# Minibinder variants against a Faecalibacterium GIY-YIG domain-containing protein

Target sequence: MDGESFAPAYVYMVRCGGGRLYTGWTNDPAARLHAHKTGQGARATRAFGALSLAYLEPCADKPAALRREAALKKLSKSQKEVLCAEWARQMQPRLSMATCADAADILHIYNWYVRNRIATFQITPSTLEEYQTWVEDTLARAPLLLARDGTGRLLGYACAHRYHPREAFDWDVESTIYCAPDACSAGVGAKLYGALLELLRMQGYWNVYALIADPNPASERFHQKFGFTCVGRQPHTAYKFGRWAGLSTWWLPLRKGSAAPAPVRLRLEPAEVDQVLAKYDRHESAL

Starting minibinder, 65 residues: MSEEDRETADILFRGLGEIEGISRDEAYLRHGVALVQVQLDAAEYGMSFREYVDFSIRTFRLRRQ

The two are predicted to dock like this:
């Protein structure tokens, strides 16, 4: 007998084939969604196939969830679609500028790539203290942008750093973008990078360089869509996971011509930043 | 839901409640959608659910400073 007073209970809807919605309740939404997707769910979802979660609502307890489930099942298709659309709008990724309070979330994504992919050639995971400092150092010269879903989960981040320490390179930055592994196909990267590149241009930077581990055709295609072009490849240059990898350098000019550059604005006004972020929050992925 | 998972969810929402100055139950009703993503993210990152919850609560405390 469970003496525990905490007993989560949810109602949900799953989008199925043909645009159909299935309504249910659960005390374990992750397990229940998995069961629907693998054909071990309800008869309706087995017949039409479960495609995606369309609605999720926590209820105070199981009796409340059962009452809410019954109420949702009485709604028309049109009424259910309104609820799903509002929920989807609340769940849309939103951009923000990082603070040091975000260092742990950023580091969690970065250290996953350190441990699991050649997208970074760093081998030893970074510490939280190192990343708290890293956030401050980054923001001193360039934006550090975050994309979060409606639950607060970090879906990805994008930033830029000094490309080279000598002053003649002061108008160049190296850009970086990482998405949580399951968020890479959601258009989040396009929002992040679009906003980042616009802010870098407003600061007066002239050139963006992306250093992409080779092979990485998805990253190359992504950068090509933003107008980057490959300006060099270094074969057989990094060793990780018992294998040699290459490095490619991709270039994006933010300005045209050959005029002398103005000094970089290291700090944009908060209102300027907010306007750009709001612009990209409203954009569907164009790329 | 296993007893261990339920205990871990309780820890998550108690931690969020402390940060926001509200009860565990209010935190659950406000943030309960996040539980699904926390469980999925833990699996994607190769962490136990408990390890990931501890990490997430520390992160939330840092954001609220």
């Amino acid at each position: 007998m469970d003496g525990e007073s905490f007993a989560p209970a949810y109602v949900y809807m799953v989008r199925c084939g043909g645009g159909r919605l299935y309504t249910g309740w659960t005390n374990d939404p992750a397990a229940r969604l998995h069961a629907h997707k693998t054909g071990q769910g309800a008869r309706a979802t087995r017949a039409f196939g479960a495609l995606s979660l369309a609605y999720l609502e926590p209820c105070a307890d199981k009796p409340a969830a059962l009452r809410r489930e019954a109420a949702l099942k009485k709604l028309s298709k049109s009424q259910k679609e309104v609820l799903c659309a509002e929920w989807a709008r609340q769940m849309q990724p939103r951009l923000s500028m990082a603070t040091c309070a975000d260092a742990a979330d950023i580091l969690h994504i970065y250290n996953w790539y350190v441990r699991n992919r050649i997208a970074t050639f760093q081998i030893t995971p970074s510490t939280l203290e190192e990343y708290q400092t890293w956030v401050e150092d980054t923001l001193a010269r360039a934006p550090l942008l975050l994309a979060r879903d409606g639950t607060g989960r970090l879906l990805g981040y994008a930033c830029a750093h000094r490309y080279h320490p000598r002053e003649a390179f002061d108008w160049d930055v190296e850009s970086t973008i990482y998405c949580a592994p399951d968020a890479c196909s959601a258009g989040v990267g396009a929002k992040l990078y679009g906003a980042l590149l616009e802010l870098l241009r407003m600061q007066g930077y002239w050139n963006v360089y992306a250093l992409i581990a080779d092979p990485n055709p998805a990253s190359e295609r992504f950068h090509q869509k933003f107008g980057f072009t490959c300006v060099g490849r270094q074969p057989h240059t990094a060793y990780k996971f018992g294998r040699w990898a290459g490095l490619s350098t991709w270039w994006l000019p933010l300005r045209k011509g050959s005029a002398a550059p103005a000094p970089v604005r290291l700090r944009l006004e908060p209102a300027e930043v907010d306007q750009v972020l709001a612009k990209y929050d409203r954009h569907e992925s164009a790329l | 839901m296993s007893e261990e998972d339920r205990e871990t969810a309780d820890i998550l929402f108690r931690g969020l409640g402390e940060i926001e100055g509200i009860s565990r139950d209010e935190a659950y009703l406000r943030h309960g959608v996040a539980l699904v993503q926390v469980q999925l993210d833990a699996a994607e990152y190769g962490m136990s659910f408990r390890e990931y919850v501890d990490f997430s609560i520390r992160t939330f405390r840092l954001r609220r400073q």

The site stretched from target residues F6, P8 and Y10, past L56 and P58, to a helix bearing A104, D105, H108 and W112, with loop residues R153, P181 and D182 also taking part. Binder helix 1 lay beside target F6, helix 2 ran across the site, and helix 3 faced the target helix.

All structures and binding effects here were computed, and would need confirming by experiment. Each design was made by mutating the template, meaning the best binder up to that point.

## 1. Y to S at position 28

Changing Y to S at position 28 rendered the binder less potent in the prediction. From helix 2, the tyrosine had rested against target F6, P8, Y10 and P58 and hydrogen-bonded to the backbone of A9 and C59. The variant could not be placed reliably, probably because serine was too small to fill that space.

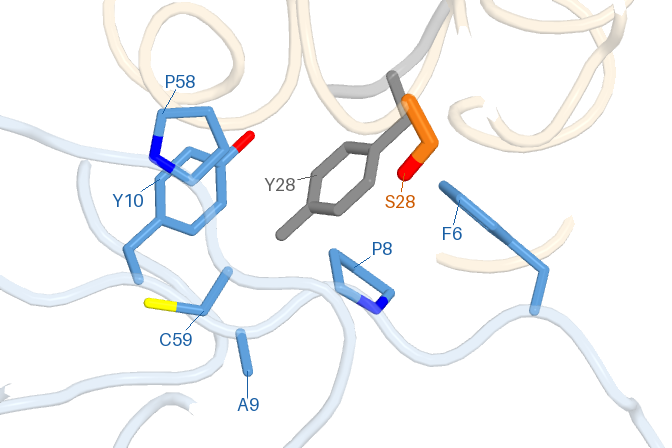
Y (gray) to S (orange) at position 28, overlaid on the template's pose, with target F6, P8, Y10 and P58 in blue. These views use one predicted model apiece and draw its polar contacts as dashes; the text goes by what most predictions agree on, which may be fewer bonds.

## 2. A to N at position 9

The binder was altered from A to N at position 9, and its predicted grip loosened. This helix 1 alanine had sat against target F6. A larger, polar amide may have fitted poorly beside the ring, although no dependable model of the complex emerged to show it.

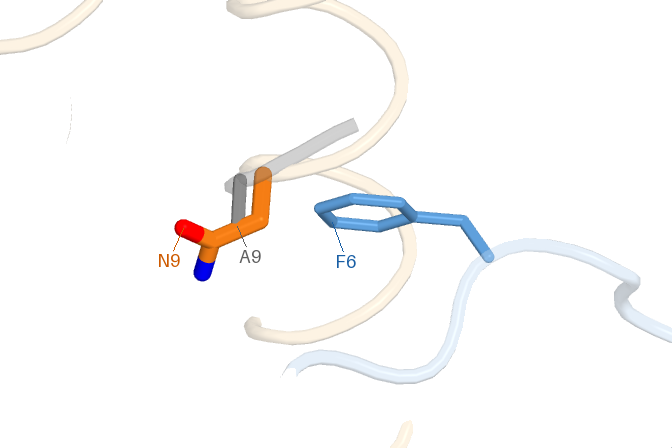
A to N at position 9, overlaid on the template's pose beside target F6.

## 3. M to I at position 1 and D to M at position 25

Introduced together, M to I at position 1 and D to M at position 25 produced a loss in predicted binding. The binder's terminal methionine had touched target P8 and D28, while D25 in helix 2 only grazed target F6. The variant's placement was uncertain, and neither mutation could be blamed individually.

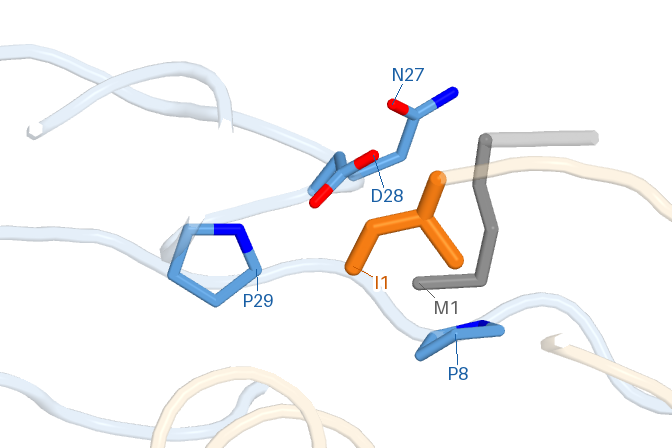
M to I at position 1, overlaid on the template's pose, with target P8, N27, D28 and P29.

## 4. V to P at position 33

The mutation V to P at position 33 made the binder weaker in the model. Valine had nestled against target L56, M91 and T151. Proline lacks a backbone amide hydrogen and may have distorted helix 2, though the predicted complex was too uncertain to tell.

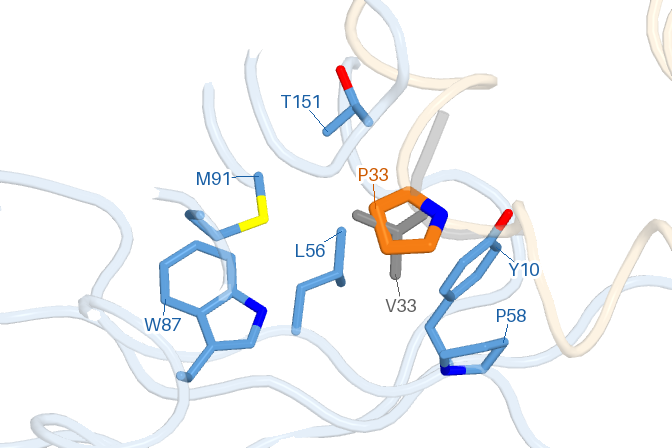
V to P at position 33, with target L56, M91 and T151 among its neighbours.

## 5. R to E at position 24

With R changed to E at position 24, the binder's computed hold slackened. This helix 2 arginine had lain against target F6, and the variant had no well-defined position on the target. Arginine's long, cationic side chain plausibly suited an aromatic ring better than a shorter, negative one.

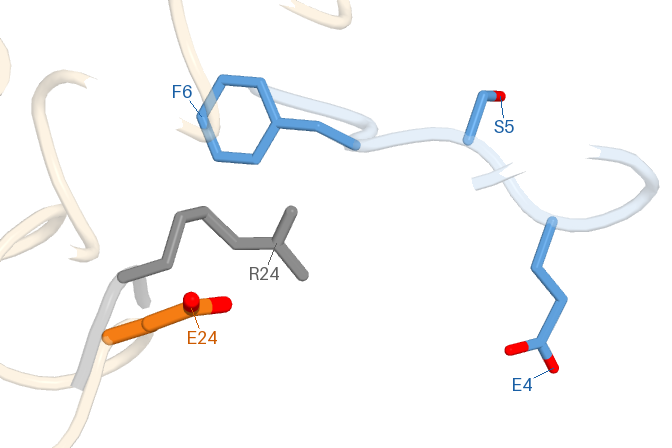
R to E at position 24, with target E4, S5 and F6.

## 6. L to V at position 29

Placed in the template, L to V at position 29 lowered predicted binding, so the starting sequence remained the template. Leucine had reached from helix 2 to target C59. Valine's shorter reach or lower helix propensity could have been responsible, but there was no trustworthy bound structure to inspect.

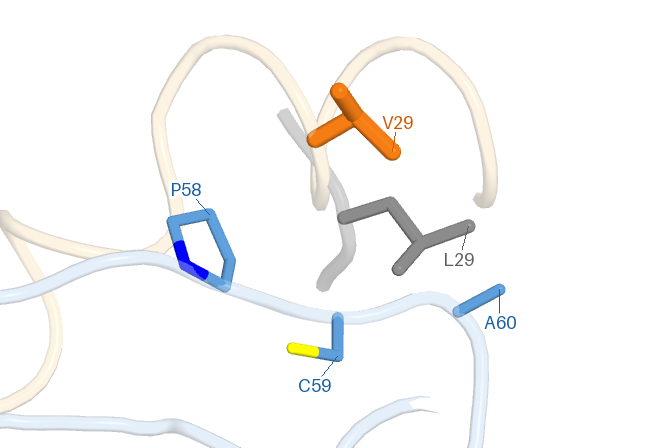
L to V at position 29, with target P58, C59 and A60.

## 7. T to S at position 59

Changing T to S at position 59 raised the binder's predicted potency. Threonine in helix 3 had merely brushed target A101 and A104, whereas serine hydrogen-bonded to target D105. Removing the methyl group may have freed the hydroxyl to turn toward the carboxylate. This design became the template.

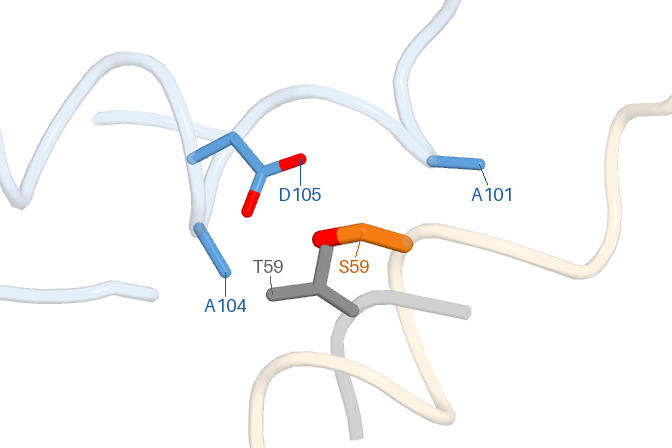
T to S at position 59, with target A101, A104 and D105.

## 8. Y to Q at position 52

The binder was altered from Y to Q at position 52, and its predicted grip tightened greatly. The helix 3 tyrosine had leaned on target H108; glutamine formed a hydrogen bond with it, suggesting that a flexible amide matched the histidine better than a bulky ring.

Elsewhere, binder R63 gained a salt bridge to target D105, and binder E44 came against target D182. Binder R6 lost its packing and hydrogen bond with target F6, and binder L62 left target A101. The benefit may therefore have extended beyond position 52. The mutation was carried forward alongside S59.

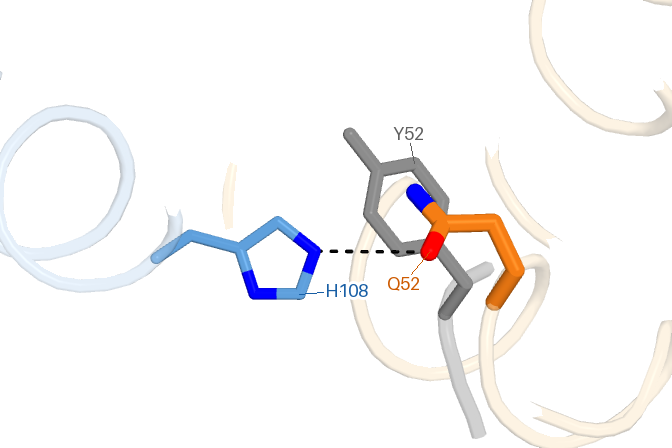
Y to Q at position 52, with target H108.

## 9. Y to P at position 45

Introduced into the new template, Y to P at position 45 reduced computed binding. The helix 2 tyrosine had covered target H108, I109, W112 and P181, while proline made only a backbone hydrogen bond to target R117.

The binder shifted, bringing its V36, V38 and L40 against target Y10, R153 and A30 respectively, while its L35 and Q37 lost contacts. The new packing apparently could not make up for the missing ring and possible strain in the helix. Tyrosine was retained.

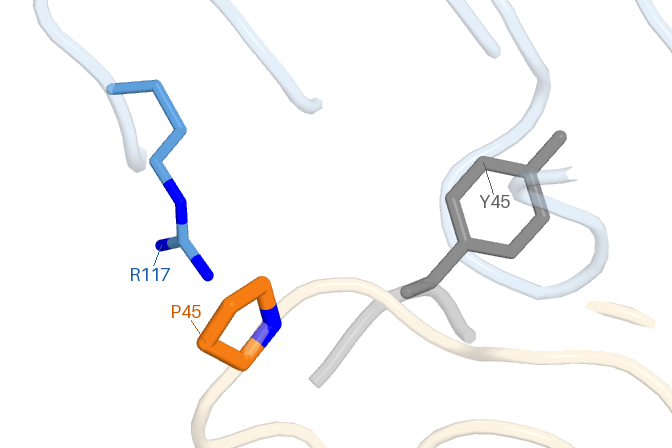
Y to P at position 45, with the template overlaid on the new pose beside target R117.

## 10. E to D at position 44

The mutation E to D at position 44 left the binder neither more nor less potent in the prediction. Aspartate kept the backbone hydrogen bond from helix 2 to target W112 and added contact with target P181. Both acids sat against the negatively charged target D182, so any repulsion presumably persisted. The template was unchanged.

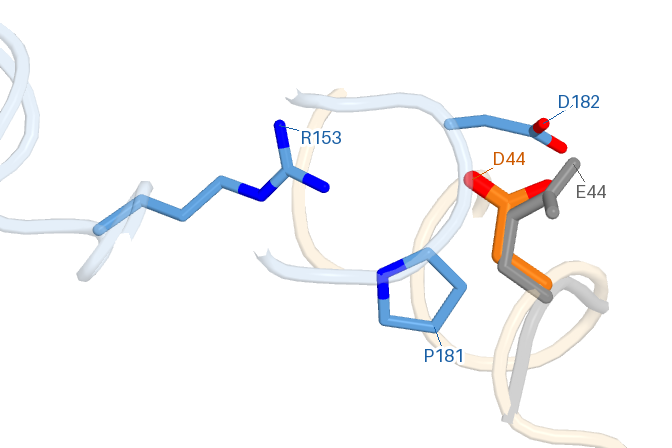
E to D at position 44, with target R153, P181 and D182.

## 11. Y to L at position 28

When Y was changed to L at position 28, the modelled grip loosened. Leucine still met target F6 and P8, but lost Y10, P58 and the hydrogen bonds to the A9 and C59 backbone. Binder R6 picked up target A7, and binder D5 moved away from the like-charged target D28, without rescuing the design. Hydrophobicity alone seemed insufficient at this position, and tyrosine stayed.

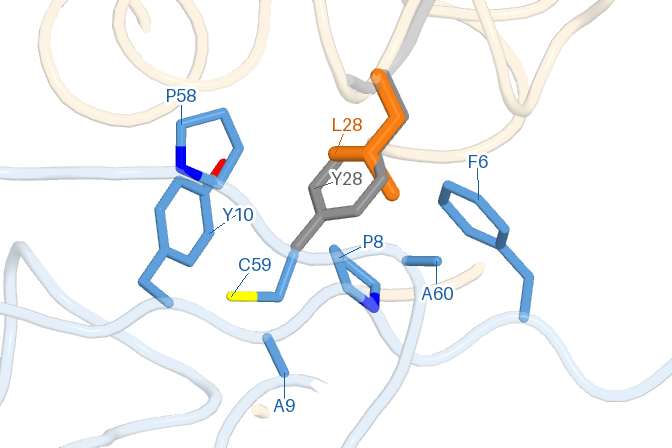
Y to L at position 28, with target F6, P8, A9, Y10, P58 and C59.

## 12. F to H at position 55

In the template, F to H at position 55 produced no net change in predicted binding. Histidine preserved the helix 3 contacts with target A104 and H108 and added a hydrogen bond to target D105. The cost of stripping water from a more polar ring may have offset that bond. The mutation was not kept.

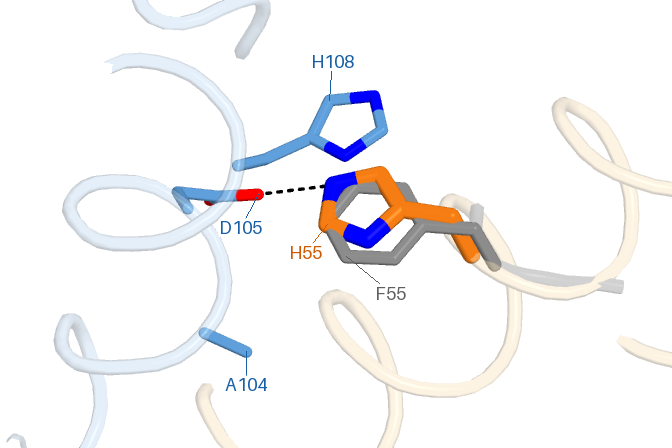
F to H at position 55, with target A104, D105 and H108.

## 13. F to I at position 13 and E to A at position 44

Together, F to I at position 13 and E to A at position 44 rendered the binder more potent in the model. Isoleucine in helix 1 kept the contact with target F6. Alanine lay against target P181 and D182 without placing one acid beside another, though the backbone hydrogen bond to target W112 disappeared.

Binder L35 moved from target Y10 to F6, and binder V36 and L40 gained target Y10 and A30 respectively. Binder D5 drew away from target D28, and binder Y28 lost its bond to target C59. Reduced charge repulsion was a plausible contributor, but neither mutation was tested alone. Both entered the template.

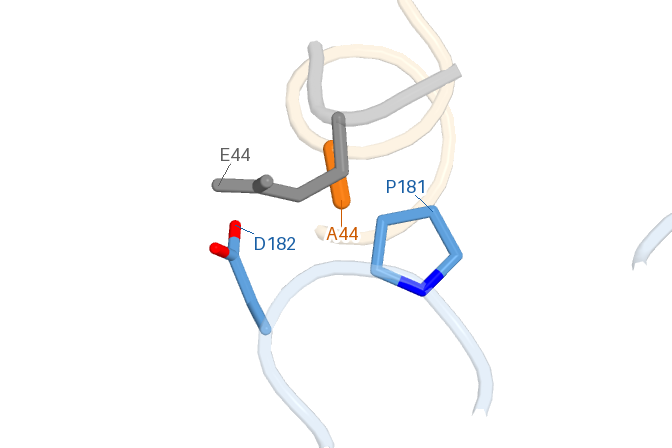
E to A at position 44, with target P181 and D182.

## 14. Y to F at position 28 and A to V at position 44

The binder was altered from Y to F at position 28 and from A to V at position 44, and its predicted grip stayed about as it was. Phenylalanine retained target F6, P8, Y10 and P58 but lost the hydrogen bond to A9; valine kept target P181 and D182. Binder L29 and V33 gained contact with target P58, while binder Q39 left target A30.

This suggested that the ring at position 28 mattered more than its hydroxyl, although the mutations could have offset each other. Neither was adopted.

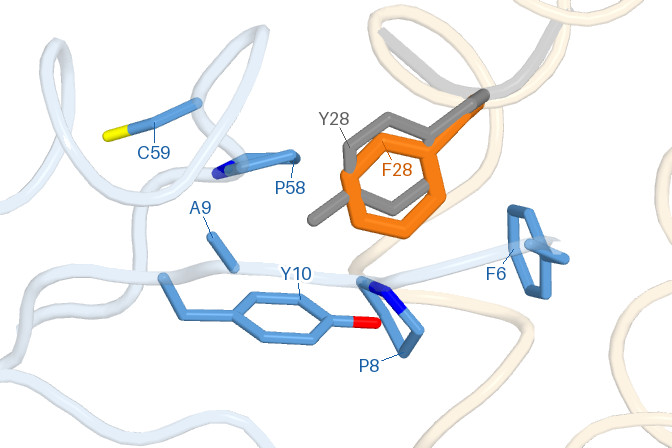
Y to F at position 28, with target F6, P8, A9, Y10 and P58.

## The final design and what the predictions favored

Design 13 was the best overall, with far stronger predicted binding than the start. It combined F to I at position 13, E to A at position 44, Y to Q at position 52 and T to S at position 59.

Final sequence: MSEEDRETADILIRGLGEIEGISRDEAYLRHGVALVQVQLDAAAYGMSFREQVDFSIRSFRLRRQ

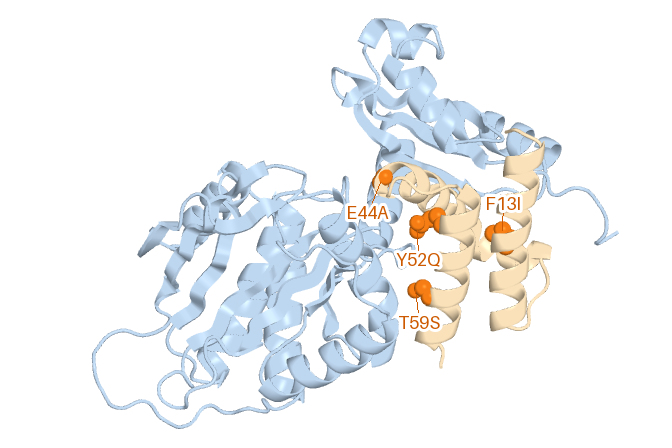
The final complex, with the target pale blue, the binder pale orange and side chains that differ from the start as orange spheres.

The predictions favored aromatic anchors on binder helix 2: position 28 against target F6, P8, Y10 and P58, and position 45 against target H108, I109, W112 and P181. Binder L29 and V33 supplied nonpolar packing between them, while a small A9, a hydrophobic residue at 13 and a long R24 surrounded target F6.

Polar partners suited the rest of the site. Binder Q52 paired with target H108, binder S59 and R63 with target D105, and binder D41, never varied, with target R153. A small, uncharged residue at position 44 appeared to suit target P181 and D182, though that evidence came from double mutations.

The predictions argued against proline at binder positions 33 and 45, serine or leucine at 28, a shortened side chain at 29, and asparagine at 9 or glutamate at 24 beside the target's F6 ring.